The target, UniProt entry A7TQS6, has this sequence: MNEDGSVCNKILIAFQDNDQIANLKESVLGEVFRLDKANTNHDENIIKGLTWSTKYYEVRYDLYVDTFDDFEEWCKDLISSEYDDLREVLSGIIVIDSYTMEKDKIDQNKLLGQLGSVLQDKFFVFMNTNKDISQDVIDELNDDNSMQLTSDSGNSVEIINYHNVSNLKLNQYNEKIGFERVREIIDTCEWSGGHRVQTVEAKADSTDVDLESVFNRLKEARLKYLEIEDEDEREQFALEISNEFAEFLQ

The starting design is a 100-residue helical minibinder: MSTEELMEELQRLYEEARSTDDPEKFRELLERMLELAQEAMELAENTEDPELREEYREAMERLIKMIQRAIDAVDNGDLKRARRLLMWIEIFMDLYEELF

Structure prediction before any mutation:
Amino acid sequence: MNEDGSVCNKILIAFQDNDQIANLKESVLGEVFRLDKANTNHDENIIKGLTWSTKYYEVRYDLYVDTFDDFEEWCKDLISSEYDDLREVLSGIIVIDSYTMEKDKIDQNKLLGQLGSVLQDKFFVFMNTNKDISQDVIDELNDDNSMQLTSDSGNSVEIINYHNVSNLKLNQYNEKIGFERVREIIDTCEWSGGHRVQTVEAKADSTDVDLESVFNRLKEARLKYLEIEDEDEREQFALEISNEFAEFLQ
Amino acid sequence: MSTEELMEELQRLYEEARSTDDPEKFRELLERMLELAQEAMELAENTEDPELREEYREAMERLIKMIQRAIDAVDNGDLKRARRLLMWIEIFMDLYEELF
């Protein structure tokens, strides 16, 4: 519960139960919610009193960690009218499962669309663990979902690849992918009871905005450096980054 | 027992159910939770404000249905579903706590 007595925000995150679930939980909870191993014990399925912080605001939220065997069975419960109150208190839902192009043709896509339609003002992310689906295919799926959402304030699912097989930072449209895109969605979702962070941000001028861009670029460079497996490529990347930032240091 | 006291005891039983690994104990705790929720609904009938009375009744009816579904899941041997339903029960309990 928030300190000001407003209803605490709630995020539901659900993992398909498979032999990789422990690794998936550690990775997703760590990268998206900044929870370390001590906070992500396998037996802990409700984590209360978390803080989501951005440059502009802070909010409190609770995280509900679910597991399921079959997405269809899990999804039908959430879609039903008996769970209207549950959906109303959620800020959004993240599902981690393998996306398939072939399973019962488009039955999974149909369920994603149905769940998205009842989640109207809540974010809905499907984190795909299927390595065989390229980023370009994901981009096309998300484009199709966006074009179908022509009415009202209804939200569509956004499908995000968990694996970065191509070691890309941005998609073909220069948009964030992976965990950074998930965090971007949460940054911009409709929270309740948020507190503005004005003192630090209000003092920033255009020069401080430029410095923030430099820090973000450095952070992105560090993440890409860690993802490069080839030692020679890694050393070349480090040299390029060093040259790039030398201009800022003058 | 007041409605607030019943919800506090319900929360205590929830915590115990969450922490037990024994399916028979888990089912027993769910049954006790069901009894408390049913008692809370009966107490809601005594609420003088008809609007508030209906709001409490609807809240407890939804909670009772969810607890019954969890018990059914245990009886069908689907402990994963039963534990998922227990988590959703906690969300409903948290949602409705502000009504009391």
């Amino acid at each position: 519960m928030n300190e000001d007595g407003s209803v605490c925000n709630k995020i539901l995150i659900a993992f398909q139960d498979n032999d990789q679930i422990a690794n998936l939980k550690e990775s997703v909870l760590g990268e998206v919610f900044r929870l370390d191993k001590a906070n992500t014990n396998h037996d802990e399925n409700i984590i209360k009193g978390l803080t989501w912080s951005t440059k502009y605001y802070e909010v409190r939220y609770d995280l509900y960690v679910d597991t399921f065997d079959d997405f269809e069975e899990w999804c039908k419960d959430l879609i039903s009218s008996e769970y209207d109150d549950l959906r109303e208190v959620l800020s959004g839902i993240i599902v981690i499962d393998s996306y398939t192009m072939e399973k019962d043709k488009i039955d999974q896509n149909k369920l994603l669309g149905q769940l998205g339609s009842v989640l109207q003002d809540k974010f809905f992310v499907f984190m795909n663990t299927n390595k065989d689906i390229s980023q370009d295919v994901i981009d096309e799926l998300n484009d199709d979902n966006s074009m179908q959402l022509t009415s009202d304030s209804g939200n569509s699912v956004e499908i995000i690849n968990y694996h970065n097989v191509s070691n890309l930072k941005l998609n073909q449209y220069n948009e964030k992918i992976g965990f950074e895109r998930v965090r971007e969605i949460i940054d911009t979702c409709e929270w309740s009871g948020g507190h503005r962070v004005q003192t630090v941000e209000a003092k920033a001028d255009s020069t401080d905005v430029d410095l923030e861009s430099v820090f973000n670029r450095l952070k992105e460079a560090r993440l890409k450096y860690l993802e490069i497996e080839d030692e020679d490529e890694r050393e070349q990347f480090a040299l390029e980054i060093s040259n790039e930032f030398a201009e800022f240091l003058q | 027992m007041s409605t607030e006291e019943l919800m506090e005891e319900l929360q205590r039983l929830y915590e115990e159910a969450r922490s037990t690994d024994d399916p028979e104990k888990f089912r027993e705790l769910l049954e006790r939770m069901l009894e408390l929720a049913q008692e809370a609904m009966e107490l809601a009938e005594n609420t003088e404000d008809p609007e508030l009375r209906e709001e409490y009744r609807e809240a407890m009816e939804r909670l009772i249905k969810m607890i019954q579904r969890a018990i059914d899941a245990v009886d069908n041997g689907d402990l994963k579903r039963a534990r998922r339903l227990l988590m959703w029960i906690e969300i409903f309990m948290d949602l409705y706590e502000e009504l009391f």

The target's site has a hydrophobic floor, with Tyr64 on a strand, Leu86 and Val89 in helix, and Ile46 and Tyr83 in loops. Around it lie acids such as Glu82 and Asp85, along with Lys10 and Lys48. The binder lays helix 4 across this floor, supported by helix 3.

All structures and outcomes here come from a structural model, so they are plausible predictions that no experiment has checked. Each trial edits the incumbent, the best binder so far.

## Trial 1: Rearranging charges

What do R62M, E90I, F92R, Y96E and E98R do together? Predicted binding is essentially unchanged, so the starting design stays. The binder's new Arg92 takes over Arg62's salt bridge to target Asp85, while Ile90 loses glutamate's links to target Lys48 and Tyr64. The binder also shifts, letting helix 1 hydrogen-bond to target Asn45, which may offset the losses.

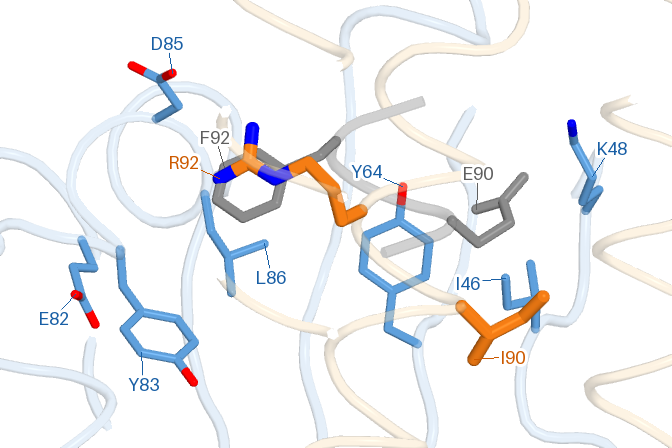
F92R and E90I are shown with old side chains in gray, new ones in orange, and target residues, including Lys48, Tyr64 and Asp85, in blue. Throughout, dashed lines are the polar contacts of just the one model drawn; the text follows the consensus of the predictions, so the two can differ.

## Trial 2: Reshaping side chains

How does the binder fare with Y14W, M66L, L85M, F92L and D94E? The set is predicted to improve binding greatly and becomes the incumbent. On helix 1, Trp14 rests against target Ile46, which tyrosine only grazed. On helix 4, Leu92 adds contact with target Leu86, and Glu94, longer than aspartate, pairs with target Lys48 as well as Lys10. Better packing and reach probably both help, though no edit is isolated.

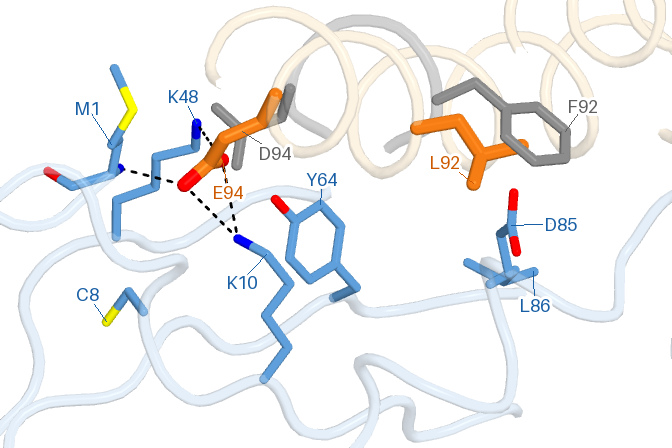
D94E and F92L appear with target Lys10, Lys48, Asp85 and Leu86.

## Trial 3: Tyrosines at the interface

What follows from L66I, R69Y and M87Y? Binding is predicted to hold level, and the incumbent remains. Binder Tyr87 gains a hydrogen bond to target Asp66 but loses methionine's contact with Ile46. On helix 3, Tyr69 trades salt bridges for a hydrogen bond to target Glu82, and Ile66 draws back from target Tyr83. The gains and losses may cancel.

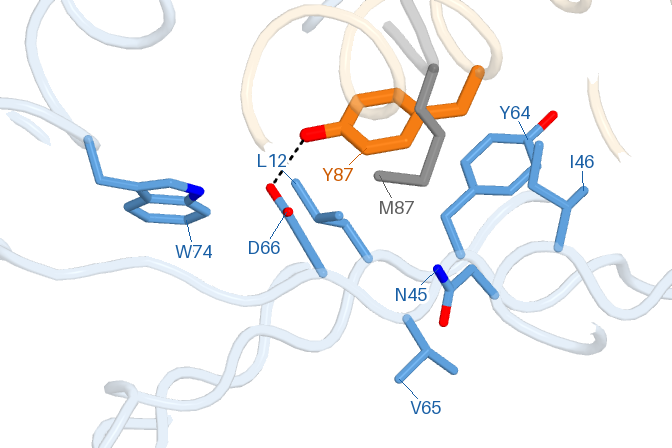
M87Y is drawn among target Leu12, Ile46, Tyr64 and Asp66.

## Trial 4: Neutral residues on helix 4

What happens with R84Y and E90Q? This pair is predicted to impair binding and is dropped. Binder Tyr84 still lies against target Asp66 but lacks arginine's salt bridges to Glu73 and Asp77 and its hydrogen bond to the Thr67 backbone. Binder Gln90 gives up the bonds to target Lys48 and Tyr64. Lost charge pairing is a likely cause, although trial 1 removed Glu90 without net cost amid other changes.

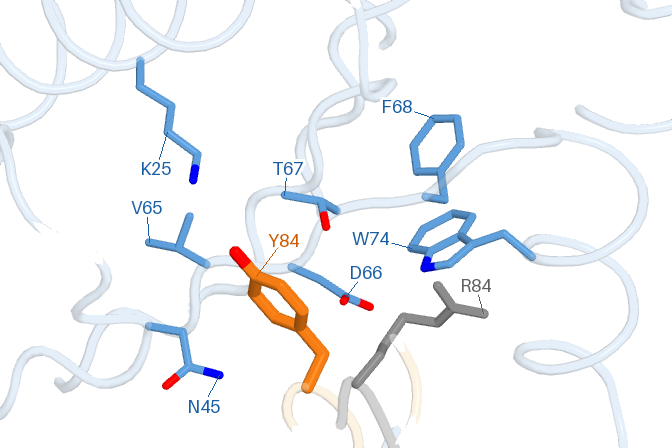
R84Y is shown beside target Asp66, Thr67 and Trp74.

## Trial 5: Rings and branching

Where do L66F, M85Y and L95I lead? They are predicted to improve binding slightly and are carried forward. On helix 3, Phe66 keeps contact with target Tyr83 and exchanges Glu82 for Leu86, a more natural partner for a nonpolar ring. Binder Ile95 reaches target Val7 and Val89 besides Asp85, while binder Tyr85 stays as peripheral as methionine was. Fuller hydrophobic coverage may explain the small gain.

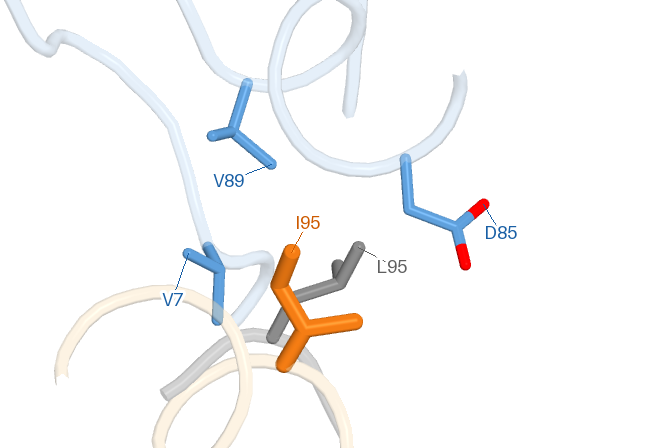
L95I appears with target Val7, Asp85 and Val89.

## Trial 6: Like for like

Do R69K, I91M and E94D make a difference? Hardly any is predicted, and the incumbent stands. Binder Lys69 keeps the salt bridge to target Glu82, and binder Met91 extends to target Val89 and Leu90. The binder's Asp94 holds both target Lys10 and Lys48 here, suggesting that glutamate's extra length is not essential.

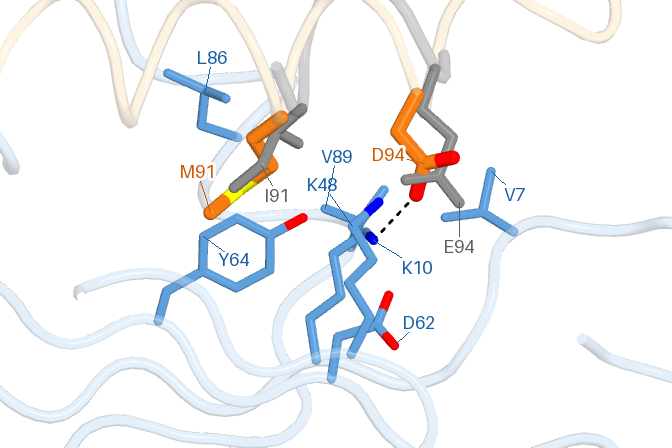
I91M and E94D are shown with target Lys10, Lys48, Tyr64 and Val89.

## Trial 7: Aromatics and amides

How about R18W, R81N, I91Q and L92F? Together they are predicted to impair binding, so none is kept. Replacing the binder's Arg18 and Arg81 removes salt bridges to target Glu44 and Glu73, respectively. Binder Gln91 puts a polar amide against target Tyr64 and Leu86, where shedding water may be costly. L92F also reverses an edit from trial 2, so the blame cannot be pinned on one position.

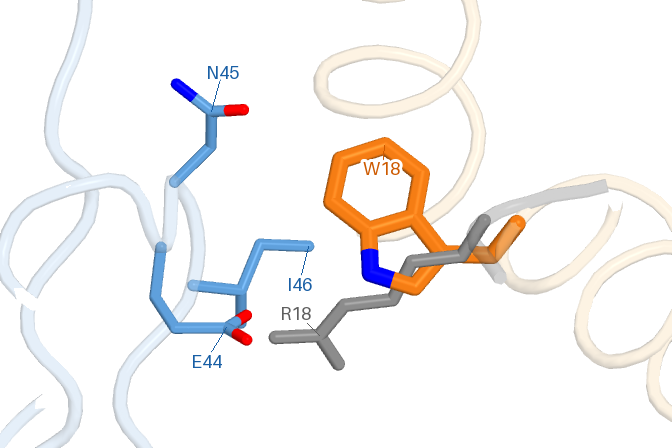
R18W is drawn beside target Glu44, Asn45 and Ile46.

## Trial 8: Close relatives on helix 4

What do K80R and I91L bring? Predicted binding stays about where it was, as does the incumbent. Binder Arg80 preserves lysine's salt bridges to target Asp17 and Asp69 and also leans on Thr67. Binder Leu91 gains target Val89, but the binder's Ile95 loses target Val7. Both edited positions seem to tolerate similar chemistry.

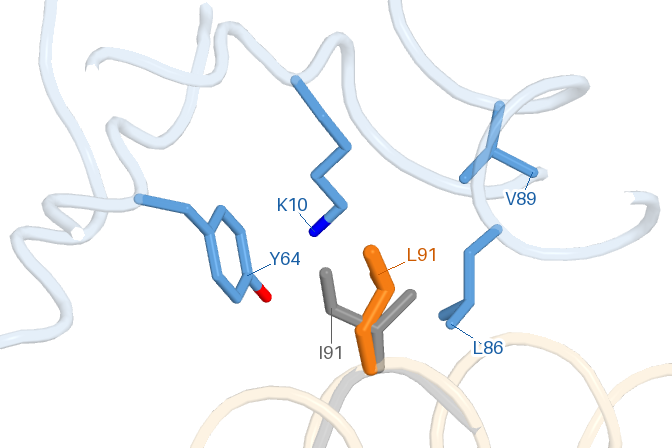
I91L appears among target Lys10, Tyr64, Leu86 and Val89.

## Trial 9: Near and far from the site

What if K80R and I91L come with M7L, Y56F and E98A? This combination is predicted to improve binding and becomes the incumbent. The binder's Arg80 and Leu91 behave much as in trial 8, so the difference appears to need at least one of the added edits. Yet binder positions 7 and 56 have no lasting target contact before or after, and Ala98 loses glutamate's contact with target Val7. The contacts do not explain the gain, though an effect on the binder's own helices is possible.

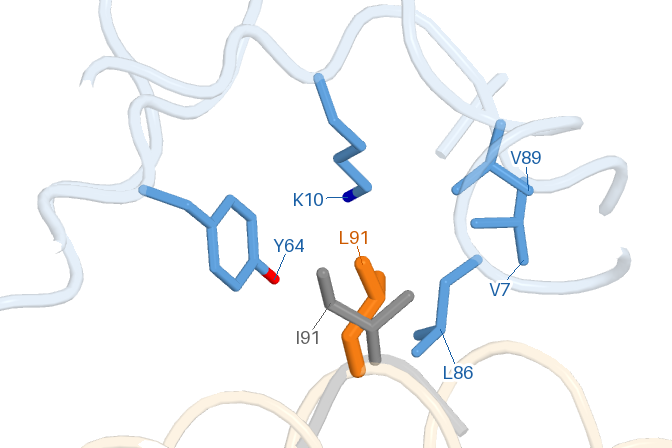
I91L is shown with target Val7, Tyr64, Leu86 and Val89.

## Trial 10: Tyrosine and glycine

Do R18Y and A98G move the prediction? Binding is expected to stay much the same, and neither edit is adopted. Binder Tyr18 keeps arginine's hydrogen bond to the target's Ile46 backbone and adds others to Glu44 and Asn45, perhaps merely replacing bonds to water. Binder position 98 stays clear of the target either way.

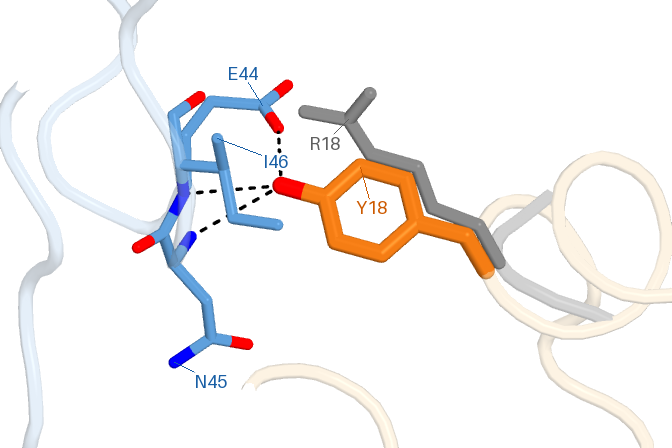
R18Y is drawn with target Glu44, Asn45 and Ile46.

## Trial 11: Tyrosine and methionine

And R18Y with A98M? Predicted binding is again level, leaving the incumbent in place. Binder Tyr18 makes the same bonds to the target loop, while Met98, though longer than alanine, finds no stable partner on the target.

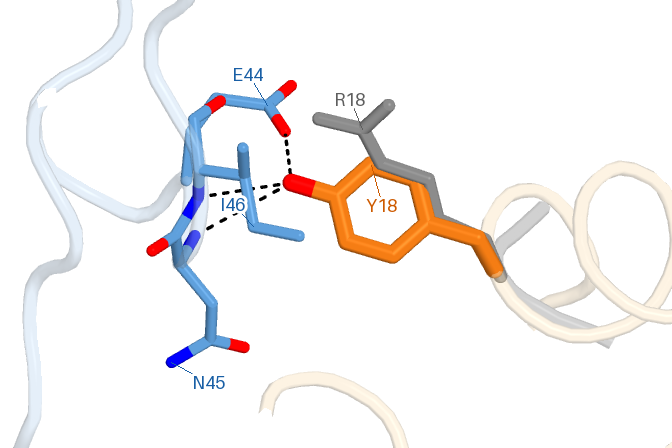
R18Y appears beside the target's Glu44, Asn45 and Ile46.

## Trial 12: Around the periphery

What comes of R18Y with T20L and E97A? No real change in binding is predicted, so the edits are set aside. Binder Tyr18 repeats its hydrogen bonds. Leu20, in a binder loop, stays off the target as threonine did, and binder Ala97 only brushes target Met1.

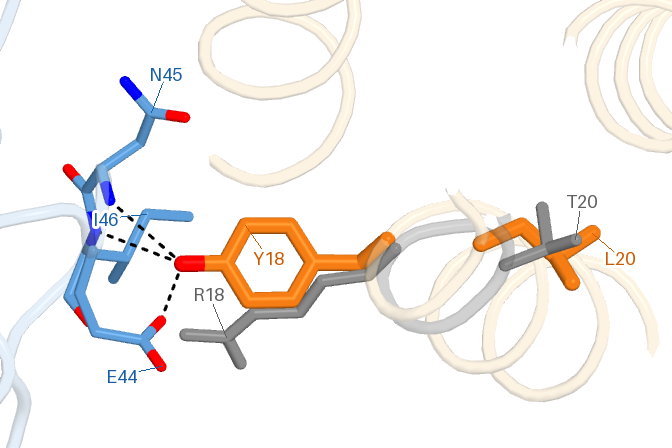
R18Y and T20L are shown with target Glu44, Asn45 and Ile46.

## Trial 13: Trading places

What if R81Y and Y85R move an arginine one turn along helix 4? The swap is predicted to leave binding about the same and is not retained. Binder position 81 loses its salt bridge to target Glu73, while position 85 gains a hydrogen bond to target Tyr83. One may compensate for the other.

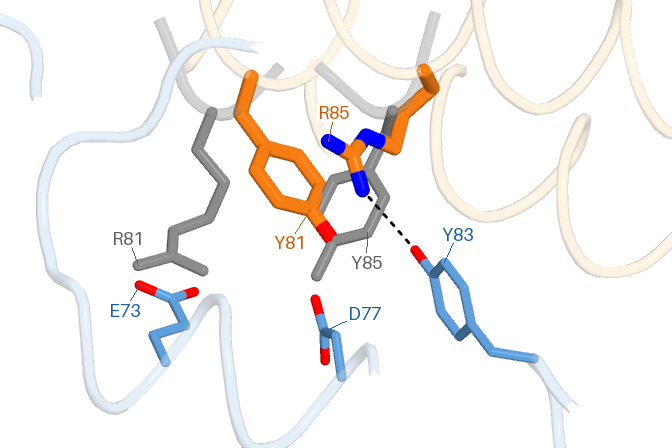
R81Y and Y85R appear with target Glu73, Asp77 and Tyr83.

## Trial 14: Tyrosine and phenylalanine

How does R18Y fare alongside M93F? The incumbent stays, with predicted binding roughly unchanged. Binder Tyr18 bonds to the same target loop, and Phe93, like the methionine before it, does not engage the target. With every set of partners tried, tyrosine's extra hydrogen bonds bring no evident advantage.

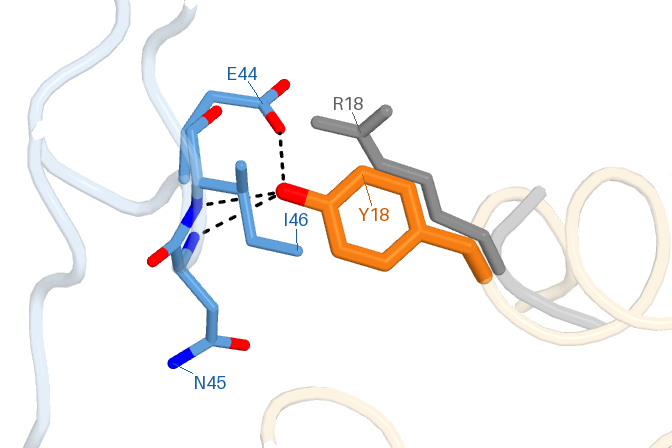
R18Y is shown next to target Glu44, Asn45 and Ile46.

## What the target wants

The best design combines the edits of trials 2, 5 and 9 and is predicted to bind far better than the start, with a confidently modelled interface: MSTEELLEELQRLWEEARSTDDPEKFRELLERMLELAQEAMELAENTEDPELREEFREAMERLIKFIQRAIDAVDNGDLRRARRYLMWIELLMEIYEALF

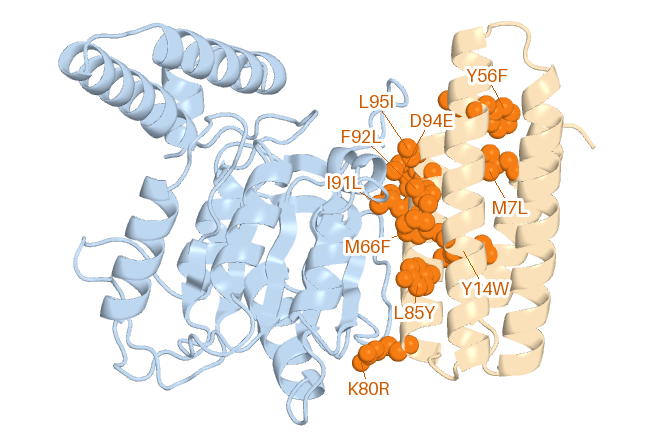
The whole final complex shows the target in pale blue, the binder in pale orange, and side chains that differ from the start as orange spheres.

The predictions favor a hydrophobic face on binder helix 4, where Met87, Trp88, Leu91, Leu92 and Ile95 cover the target's Tyr64, Tyr83, Leu86 and Val89. The binder's aromatic Trp14 and Phe66 extend that face, and position 91 accepts isoleucine, leucine or methionine. Because edits came in groups and Trp88 was never varied, individual roles remain inferences.

At the rim, the favored designs match the target's charges. Basic side chains at binder positions 62, 65, 69, 80, 81 and 84 meet its acids, while acidic ones at 90 and 94 meet its Lys48 and Lys10. The predictions argue against neutralizing binder positions 84 and 90 together, or combining a polar residue at 91 with the loss of rim arginines. Extra peripheral hydrogen bonds, as at binder position 18, are expected to add little.